# Editing a minibinder against CinA

The target is the C-terminal domain of CinA type S from Actinomycetes.

Target sequence: MTAPAQVVALLRDRGESVGTAESLTGGMVSAALTDVPGASAVVRGAVVAYAAEVKEALLGVPSEVVRERGTVSQECAEAMALGGARSLGADWCLATTGVAGPDPSEGHPVGTVHLALAHGEQVVGHRVLTLRGDRDQIRAGTVEQALELLRGRLSGAVSAARGTVETGPAAAAPVAGRTTTQDRDARREDEEG

Starting binder: MVKFNEDNPEGLRRSARIFYRRLREVERDPSKSEKAREIAREMMRWLQEEYPEEVKGVDDEDQ

The predicted pose of the binder on its target:
């Protein structure tokens, strides 16, 4: 079963909904979910927000987060995920922000991507990626990794895993600034948002 | 920009009304930039034009 199909099935089993807050992926995460038969029961929709002001307006990203951390950052991705859940009325929200290329953006290399996952009013997952390839490959890789972040959390967190594991699953839990060897290797934030 | 799941009319109505209320909060929030507040106003108008039945009465808190 594909990752999108697994996500839809797991969400249906929980009676929960999902939305997306997408920058560089342009709605592709949501589209991958809606391609699954039966997704209409769980997918609420997507907010696509490139410009910083759009992130502020549609996702409620605090202006100071954009000013102090930038749009390609863990803090921005997390704010986008929380804002998307609230704005769409969804139980879960995946956020994507990063540099798809073909050009670097404001000091960040192409392929730098931040992911965040919100459940309710909490950020419950995040990852920093350094993806290679052209624009299409970077966007597709982001979709794959975003859906895997959600699928992994749904599969491993059916009853009680809410990130209270202080040092626990660092190897599987991607975070900027908290990643170990492989996740922090070349990740950068960028994407005029 | 915003894409709701239109194959679920109940979910669509719920999400559109929630989103409208959130945009109204942004419009009224002085900590948001003036451009962000302008975008929120424009999106509220867009919701009223594209989903008039779904957001009917939402300014009056008539849900």
């Amino acid at each position: 079963m594909t990752a999108p199909a697994q996500v839809v099935a797991l969400l249906r089993d929980r009676g929960e909904s999902v939305g997306t807050a997408e920058s560089l992926t342009g709605g592709m995460v949501s589209a991958a979910l809606t391609d699954v038969p039966g997704a209409s029961a769980v997918v609420r929709g997507a907010v696509v927000a490139y410009a910083a002001e759009v992130k502020e307006a549609l996702l409620g990203v605090p202006s100071e987060v954009v000013r102090e951390r930038g749009t390609v950052s863990q803090e921005c991705a997390e704010a986008m995920a929380l804002g998307g859940a609230r704005s769409l009325g969804a139980d879960w929200c995946l956020a994507t922000t990063g540099v798809a290329g073909p050009d670097p953006s404001e000091g960040h290399p192409v392929g730098t991507v931040h992911l965040a996952l919100a459940h309710g009013e909490q950020v419950v997952g995040h990852r920093v990626l350094t993806l290679r390839g052209d624009r299409d490959q970077i966007r597709a890789g982001t979709v794959e990794q975003a859906l895997e972040l959600l699928r992994g959390r749904l599969s491993g967190a059916v009853s009680a895993a809410r990130g209270t594991v202080e040092t626990g699953p660092a190897a599987a839990a991607p975070v900027a600034g908290r990643t170990t060897t492989q996740d922090r290797d070349a990740r950068r934030e960028d994407e005029e948002g | 920009m915003v894409k709701f799941n239109e194959d679920n009319p109940e979910g669509l109505r719920r999400s559109a009304r929630i989103f409208y209320r959130r945009l109204r909060e942004v419009e009224r929030d002085p900590s948001k930039s003036e451009k962000a507040r302008e975008i929120a106003r424009e999106m509220m108008r867009w919701l009223q034009e594209e989903y008039p039945e779904e957001v009917k009465g939402v300014d009056d808190e008539d849900q």

All structures and binding outcomes here are predictions from a modeled interface, not measurements.

## The first helix and the loop before it

The first variant carries I18→T, and its predicted effect on binding is unfavorable. In the binder's first helix, I18 rests against target G89, whereas threonine only grazes target R86, S87 and G89. The shorter, more polar side chain probably covers this surface less well. The starting design remains the template, the best design so far and the one that receives the next edit.

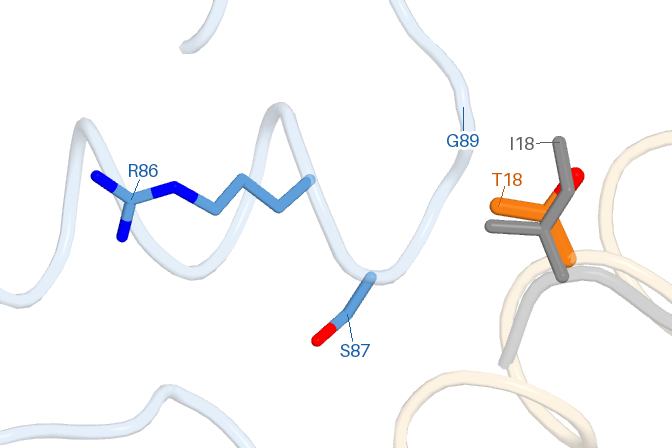
I18→T is shown with target R86, S87 and G89, with the old side chain gray, the new one orange and the target residues blue. Each close-up shows one of several predicted models, with close polar atoms joined by dashes; the text goes by what most predictions agree on, which may be fewer bonds.

Predicted binding after N8→M is far worse than the template's. The binder's loop residue N8 lies against target S40 and hydrogen bonds to its backbone. Methionine's side chain cannot donate that bond, a plausible cause, though the variant cannot be placed reliably enough to tell.

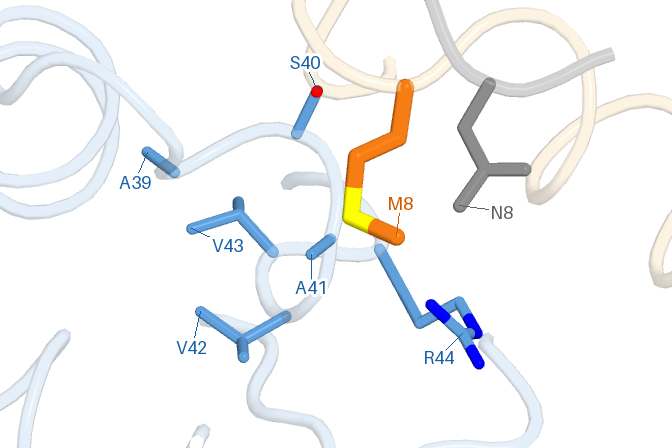
N8→M is laid onto the template's pose, beside target A39 through R44.

For F19→Q, the prediction is that binding worsens sharply. F19 reaches from the binder's first helix to target V47, L58 and S87, a largely hydrophobic patch. With glutamine, no dependable arrangement of the complex emerges, suggesting that a polar amide cannot stand in for the ring.

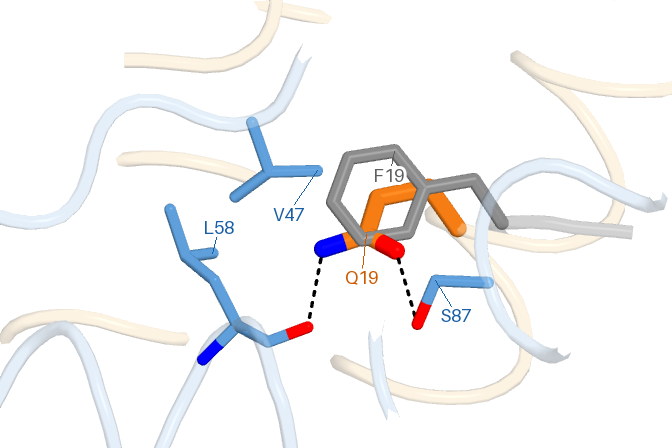
F19→Q is shown with target V47, L58 and S87.

## The second helix

Given A36→V, the binder is expected to bind better. In its second helix, A36 touches only target A57, while valine also reaches E53 and E56 on the same target helix. The extra methyl groups appear to fill spare room, and even glutamates offer nonpolar carbons to lean on. This variant becomes the template.

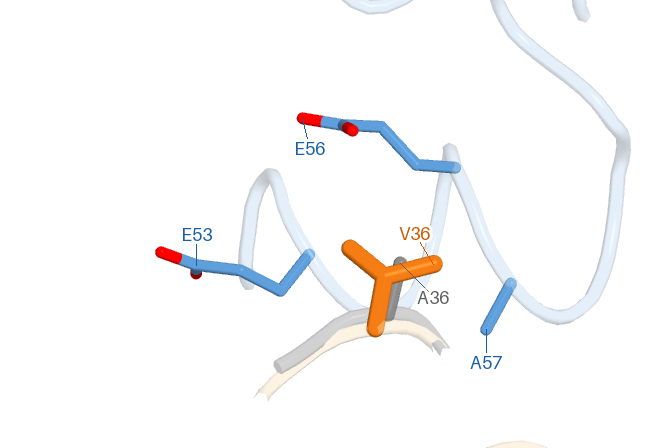
A36→V is shown with target E53, E56 and A57.

## The strand, loop and first helix

The edit N5→I is predicted to be strongly unfavorable. The binder's loop residue N5 contacts target S40 and R44 and hydrogen bonds to the backbone of V43. Isoleucine keeps the main-chain bond to target R44 and settles against T34, V43 and G45, but loses the side-chain bond. Binder F19, R22 and I39 also lose contacts, so the asparagine may help position the whole binder.

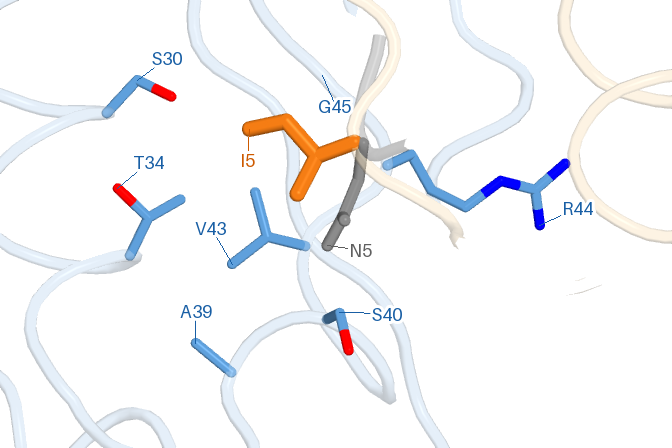
N5→I is shown with target residues including T34, S40, V43, R44 and G45.

After R22→D, computed binding falls far below the template's. R22, in the binder's first helix, lies against target R86 despite their like charges, and both touches and hydrogen bonds to S87. Aspartate gains a salt bridge to R86 and keeps a bond to S87, but the packing against S87 goes, and binder F19 loses target V47. Arginine's reach may matter more here than matching charges.

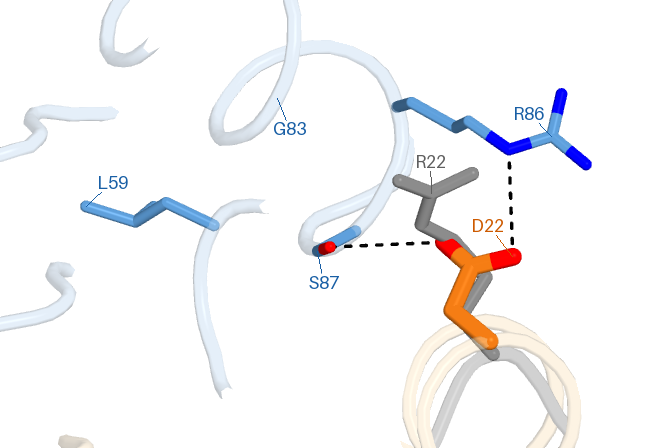
R22→D is shown with target L59, G83, R86 and S87.

With M1→P, modeled binding worsens greatly. M1 begins the binder's strand, lying against target V48 and pairing with its backbone. Proline keeps the pairing but contacts target L58 instead, while binder R22 loses its bond to target S87 and binder I39 loses target V54. The rigid ring may shift how the binder sits.

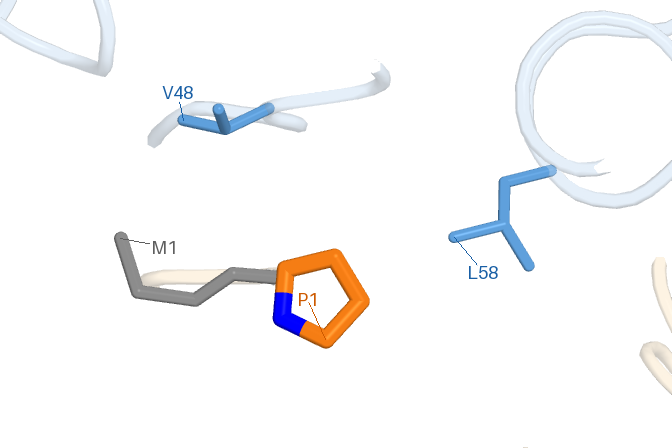
M1→P is shown with target V48 and L58.

If F19→Q is made again, now alongside binder V36, the design is expected to bind far worse. The ring that meets target V47, L58 and S87 is gone, and the binder's placement is again uncertain. Better packing in the second helix apparently cannot compensate.

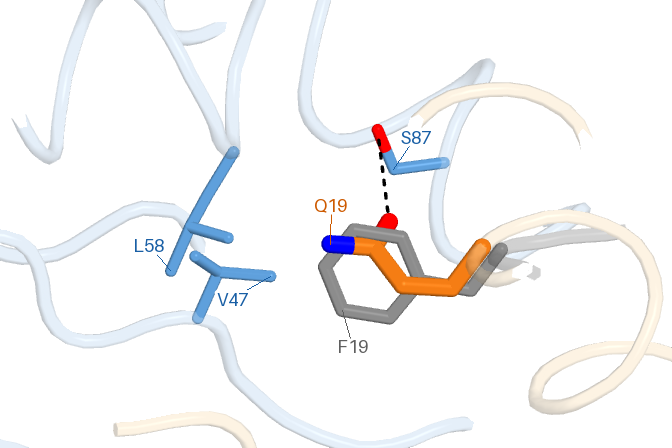
F19→Q is drawn beside target V47, L58 and S87.

R14→A has no appreciable predicted effect. R14, in the binder's first helix, sits near the positive charge of target R44. Alanine removes that like-charge pairing and hardly reaches R44, while binder N5 gains contact with target V43. Any repulsion seems mild or offset by something else, and the template keeps R14.

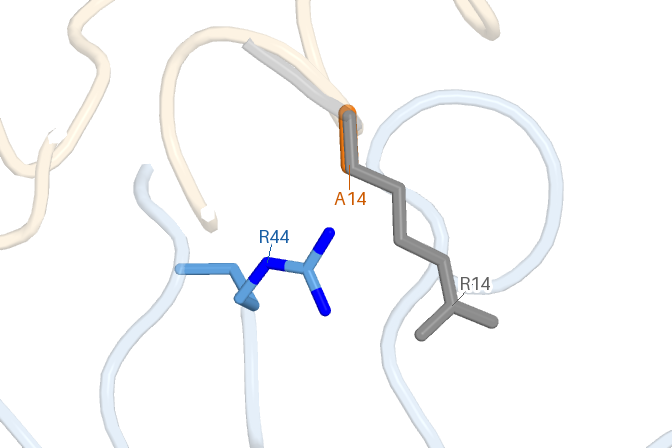
R14→A is shown with target R44.

Binding after F19→N is predicted to be much weaker than the template's. Asparagine is short and polar, probably ill suited to covering target V47, L58 and S87 as the ring does. The variant has no trustworthy docked position from which to read new contacts.

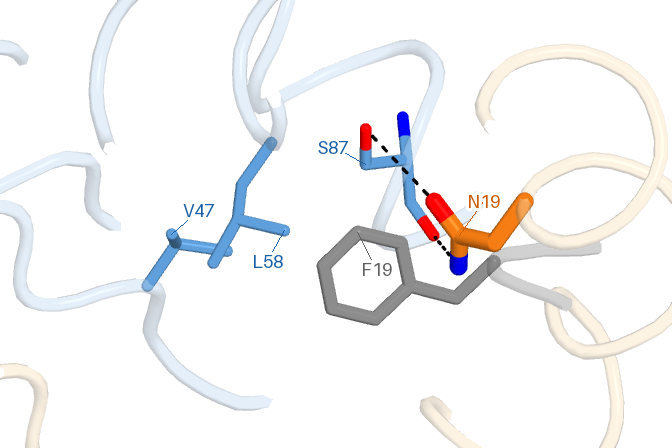
F19→N is shown with target V47, L58 and S87.

In the case of F19→Y, predicted binding worsens, though less than with the amides. Tyrosine preserves the contacts with target V47, L58 and S87, adds L88 and hydrogen bonds to the backbone of L58. These gains do not explain the decline, although burying the hydroxyl might cost more than its bond returns.

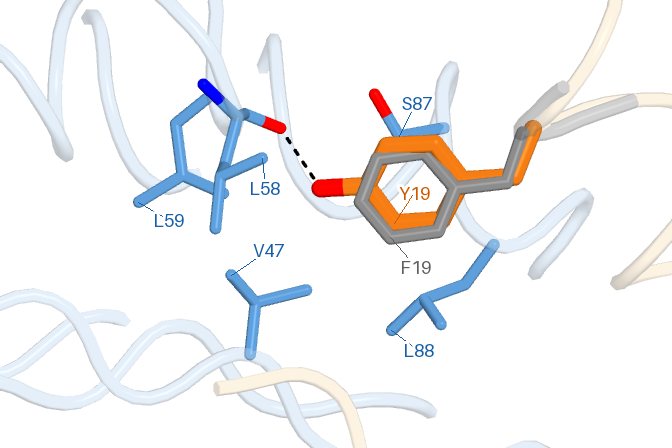
F19→Y is shown with target V47, L58, L59, S87 and L88.

Given V2→I, the binder is predicted to bind better. In the binder's strand, valine skims target A46, V47 and L58, and isoleucine likewise only skims A46 and L58. The benefit may be indirect, as binder N5 gains contact with target V43 and binder F19 with target L88. The template now carries I2 and V36.

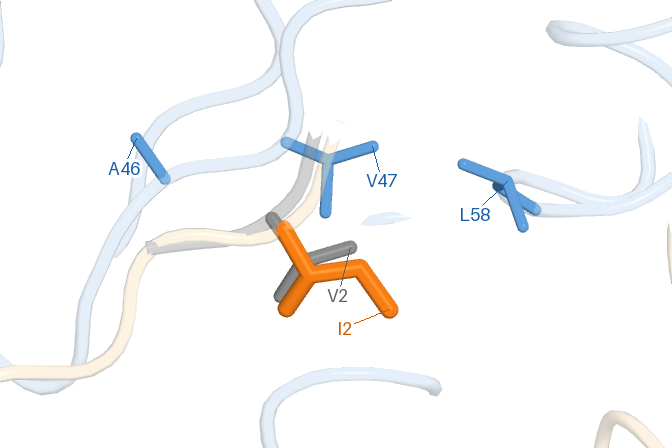
V2→I is shown with target A46, V47 and L58.

## The second helix and the loop before it

The predicted effect of M43→S is favorable. M43, in the binder's second helix, leans on target L58, which serine scarcely reaches. Meanwhile, binder I2 settles against L58 and binder M1 against target V48, so removing bulk may let the strand sit closer. S43 joins the template.

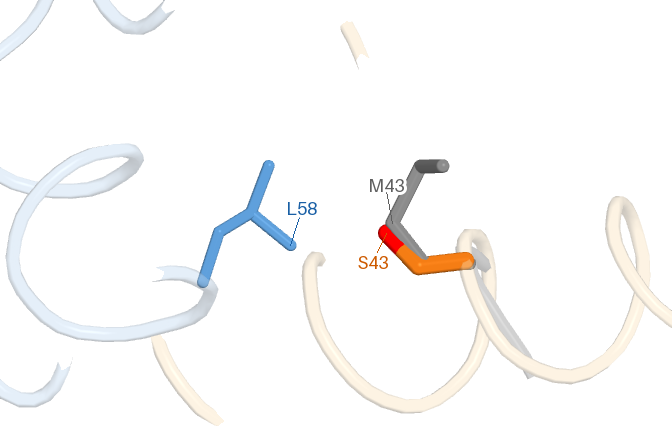
M43→S is shown with target L58.

Modeled binding after K32→R is on par with the template's. The binder's loop lysine has no lasting target contact, whereas arginine forms a salt bridge with target E56 and hydrogen bonds to the backbones of G60 and V61. Shedding water and immobilizing a long side chain may cancel the benefit. The edit is not kept.

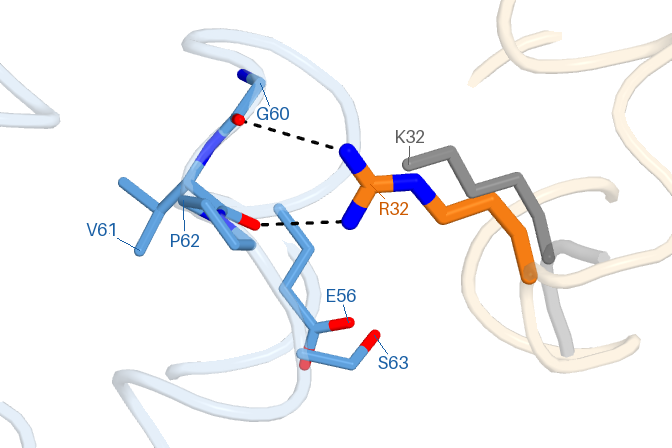
K32→R is shown with target E56 and G60 through S63.

With A40→G, predicted binding holds. At this position in the binder's second helix, both alanine and glycine merely brush target A57, so the methyl group seems to contribute little. The template retains alanine.

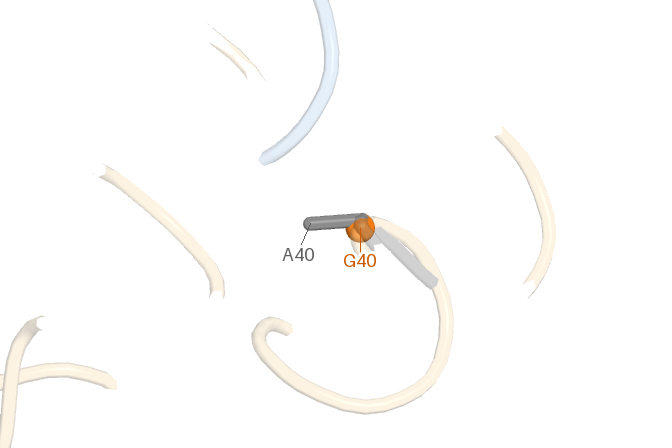
A40→G is shown, with no target residue near enough to draw.

## The first helix and the strand

If the binder receives G11→Y, it is expected to bind about as before. G11, in its first helix, hardly meets target R44. Tyrosine spreads over target S17 and A41 through R44 and bonds to the backbone of A41, while binder N5 and S15 gain hydrogen bonds to target S40 and R44, respectively. The contacts do not explain the lack of benefit, and the template is unchanged.

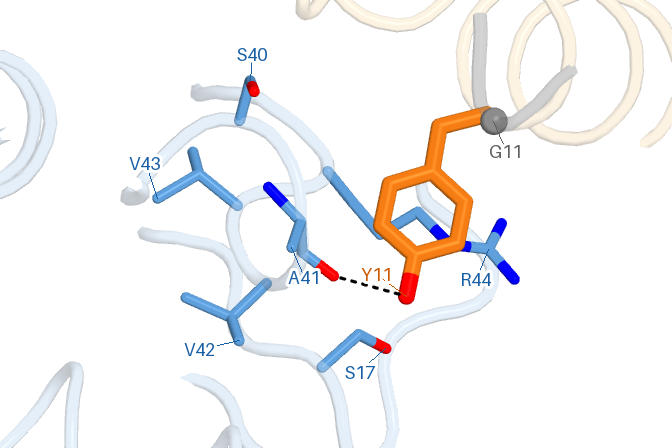
G11→Y is shown with target S17 and S40 through R44.

K3→F is predicted to be neutral. The binder's strand keeps its backbone bond to target A46, and the ring adds contact with target A46 and V48. However, binder M1 loses its packing against V48 and binder N5 against target V43, perhaps an even trade. K3 stays.

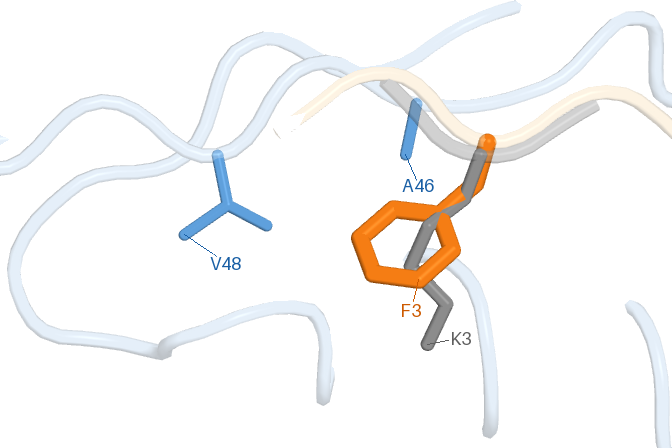
K3→F is shown with target A46 and V48.

Computed binding after F19→S is far poorer than the template's. Binder F19 now covers target V47, L58, S87 and L88, and serine is presumably too small and polar to replace it. The variant finds no convincing position on the target.

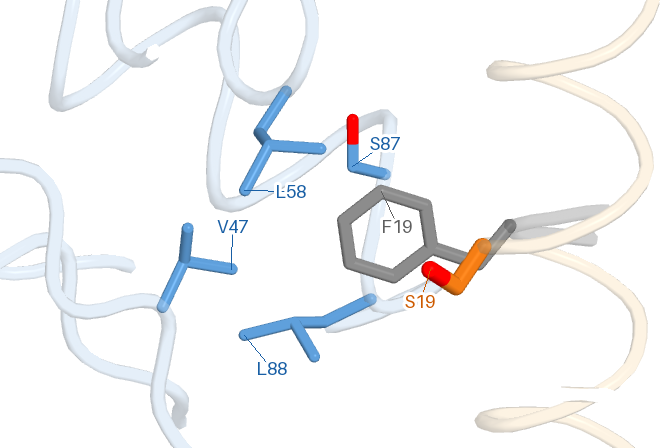
F19→S is laid onto the template's pose, beside target V47, L58, S87 and L88.

## The whole interface

The best design carries V2→I/A36→V/M43→S. It is predicted to bind far better than the starting design, and its interface is modeled with confidence.

Final binder: MIKFNEDNPEGLRRSARIFYRRLREVERDPSKSEKVREIARESMRWLQEEYPEEVKGVDDEDQ

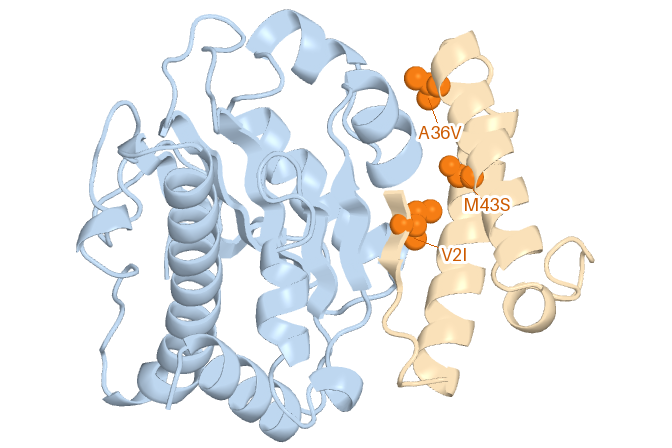
The final complex shows the target in pale blue, the binder in pale orange and the side chains changed from the start as orange spheres.

The predictions favor phenylalanine at binder position 19, against target V47, L58, S87 and L88. Glutamine, asparagine and serine are very costly there, and even tyrosine falls short. Nearby in the binder, isoleucine is preferred to threonine at 18 and arginine to aspartate at 22, despite the positive charge of target R86.

They also favor a binder strand paired with the backbones of target A46 and V48, with methionine rather than proline at position 1 and isoleucine at 2. In the following loop, binder N5 and N8 bond to the backbones of target V43 and S40, and the hydrophobic replacements tried there are best avoided.

In the binder's second helix, the predictions favor valine at 36, against target E53, E56 and A57, and a small serine at 43, which may leave room for the strand near target L58. Added contacts at binder positions 3, 11 and 32 bring no predicted gain, so a new contact is best judged together with what it costs or displaces.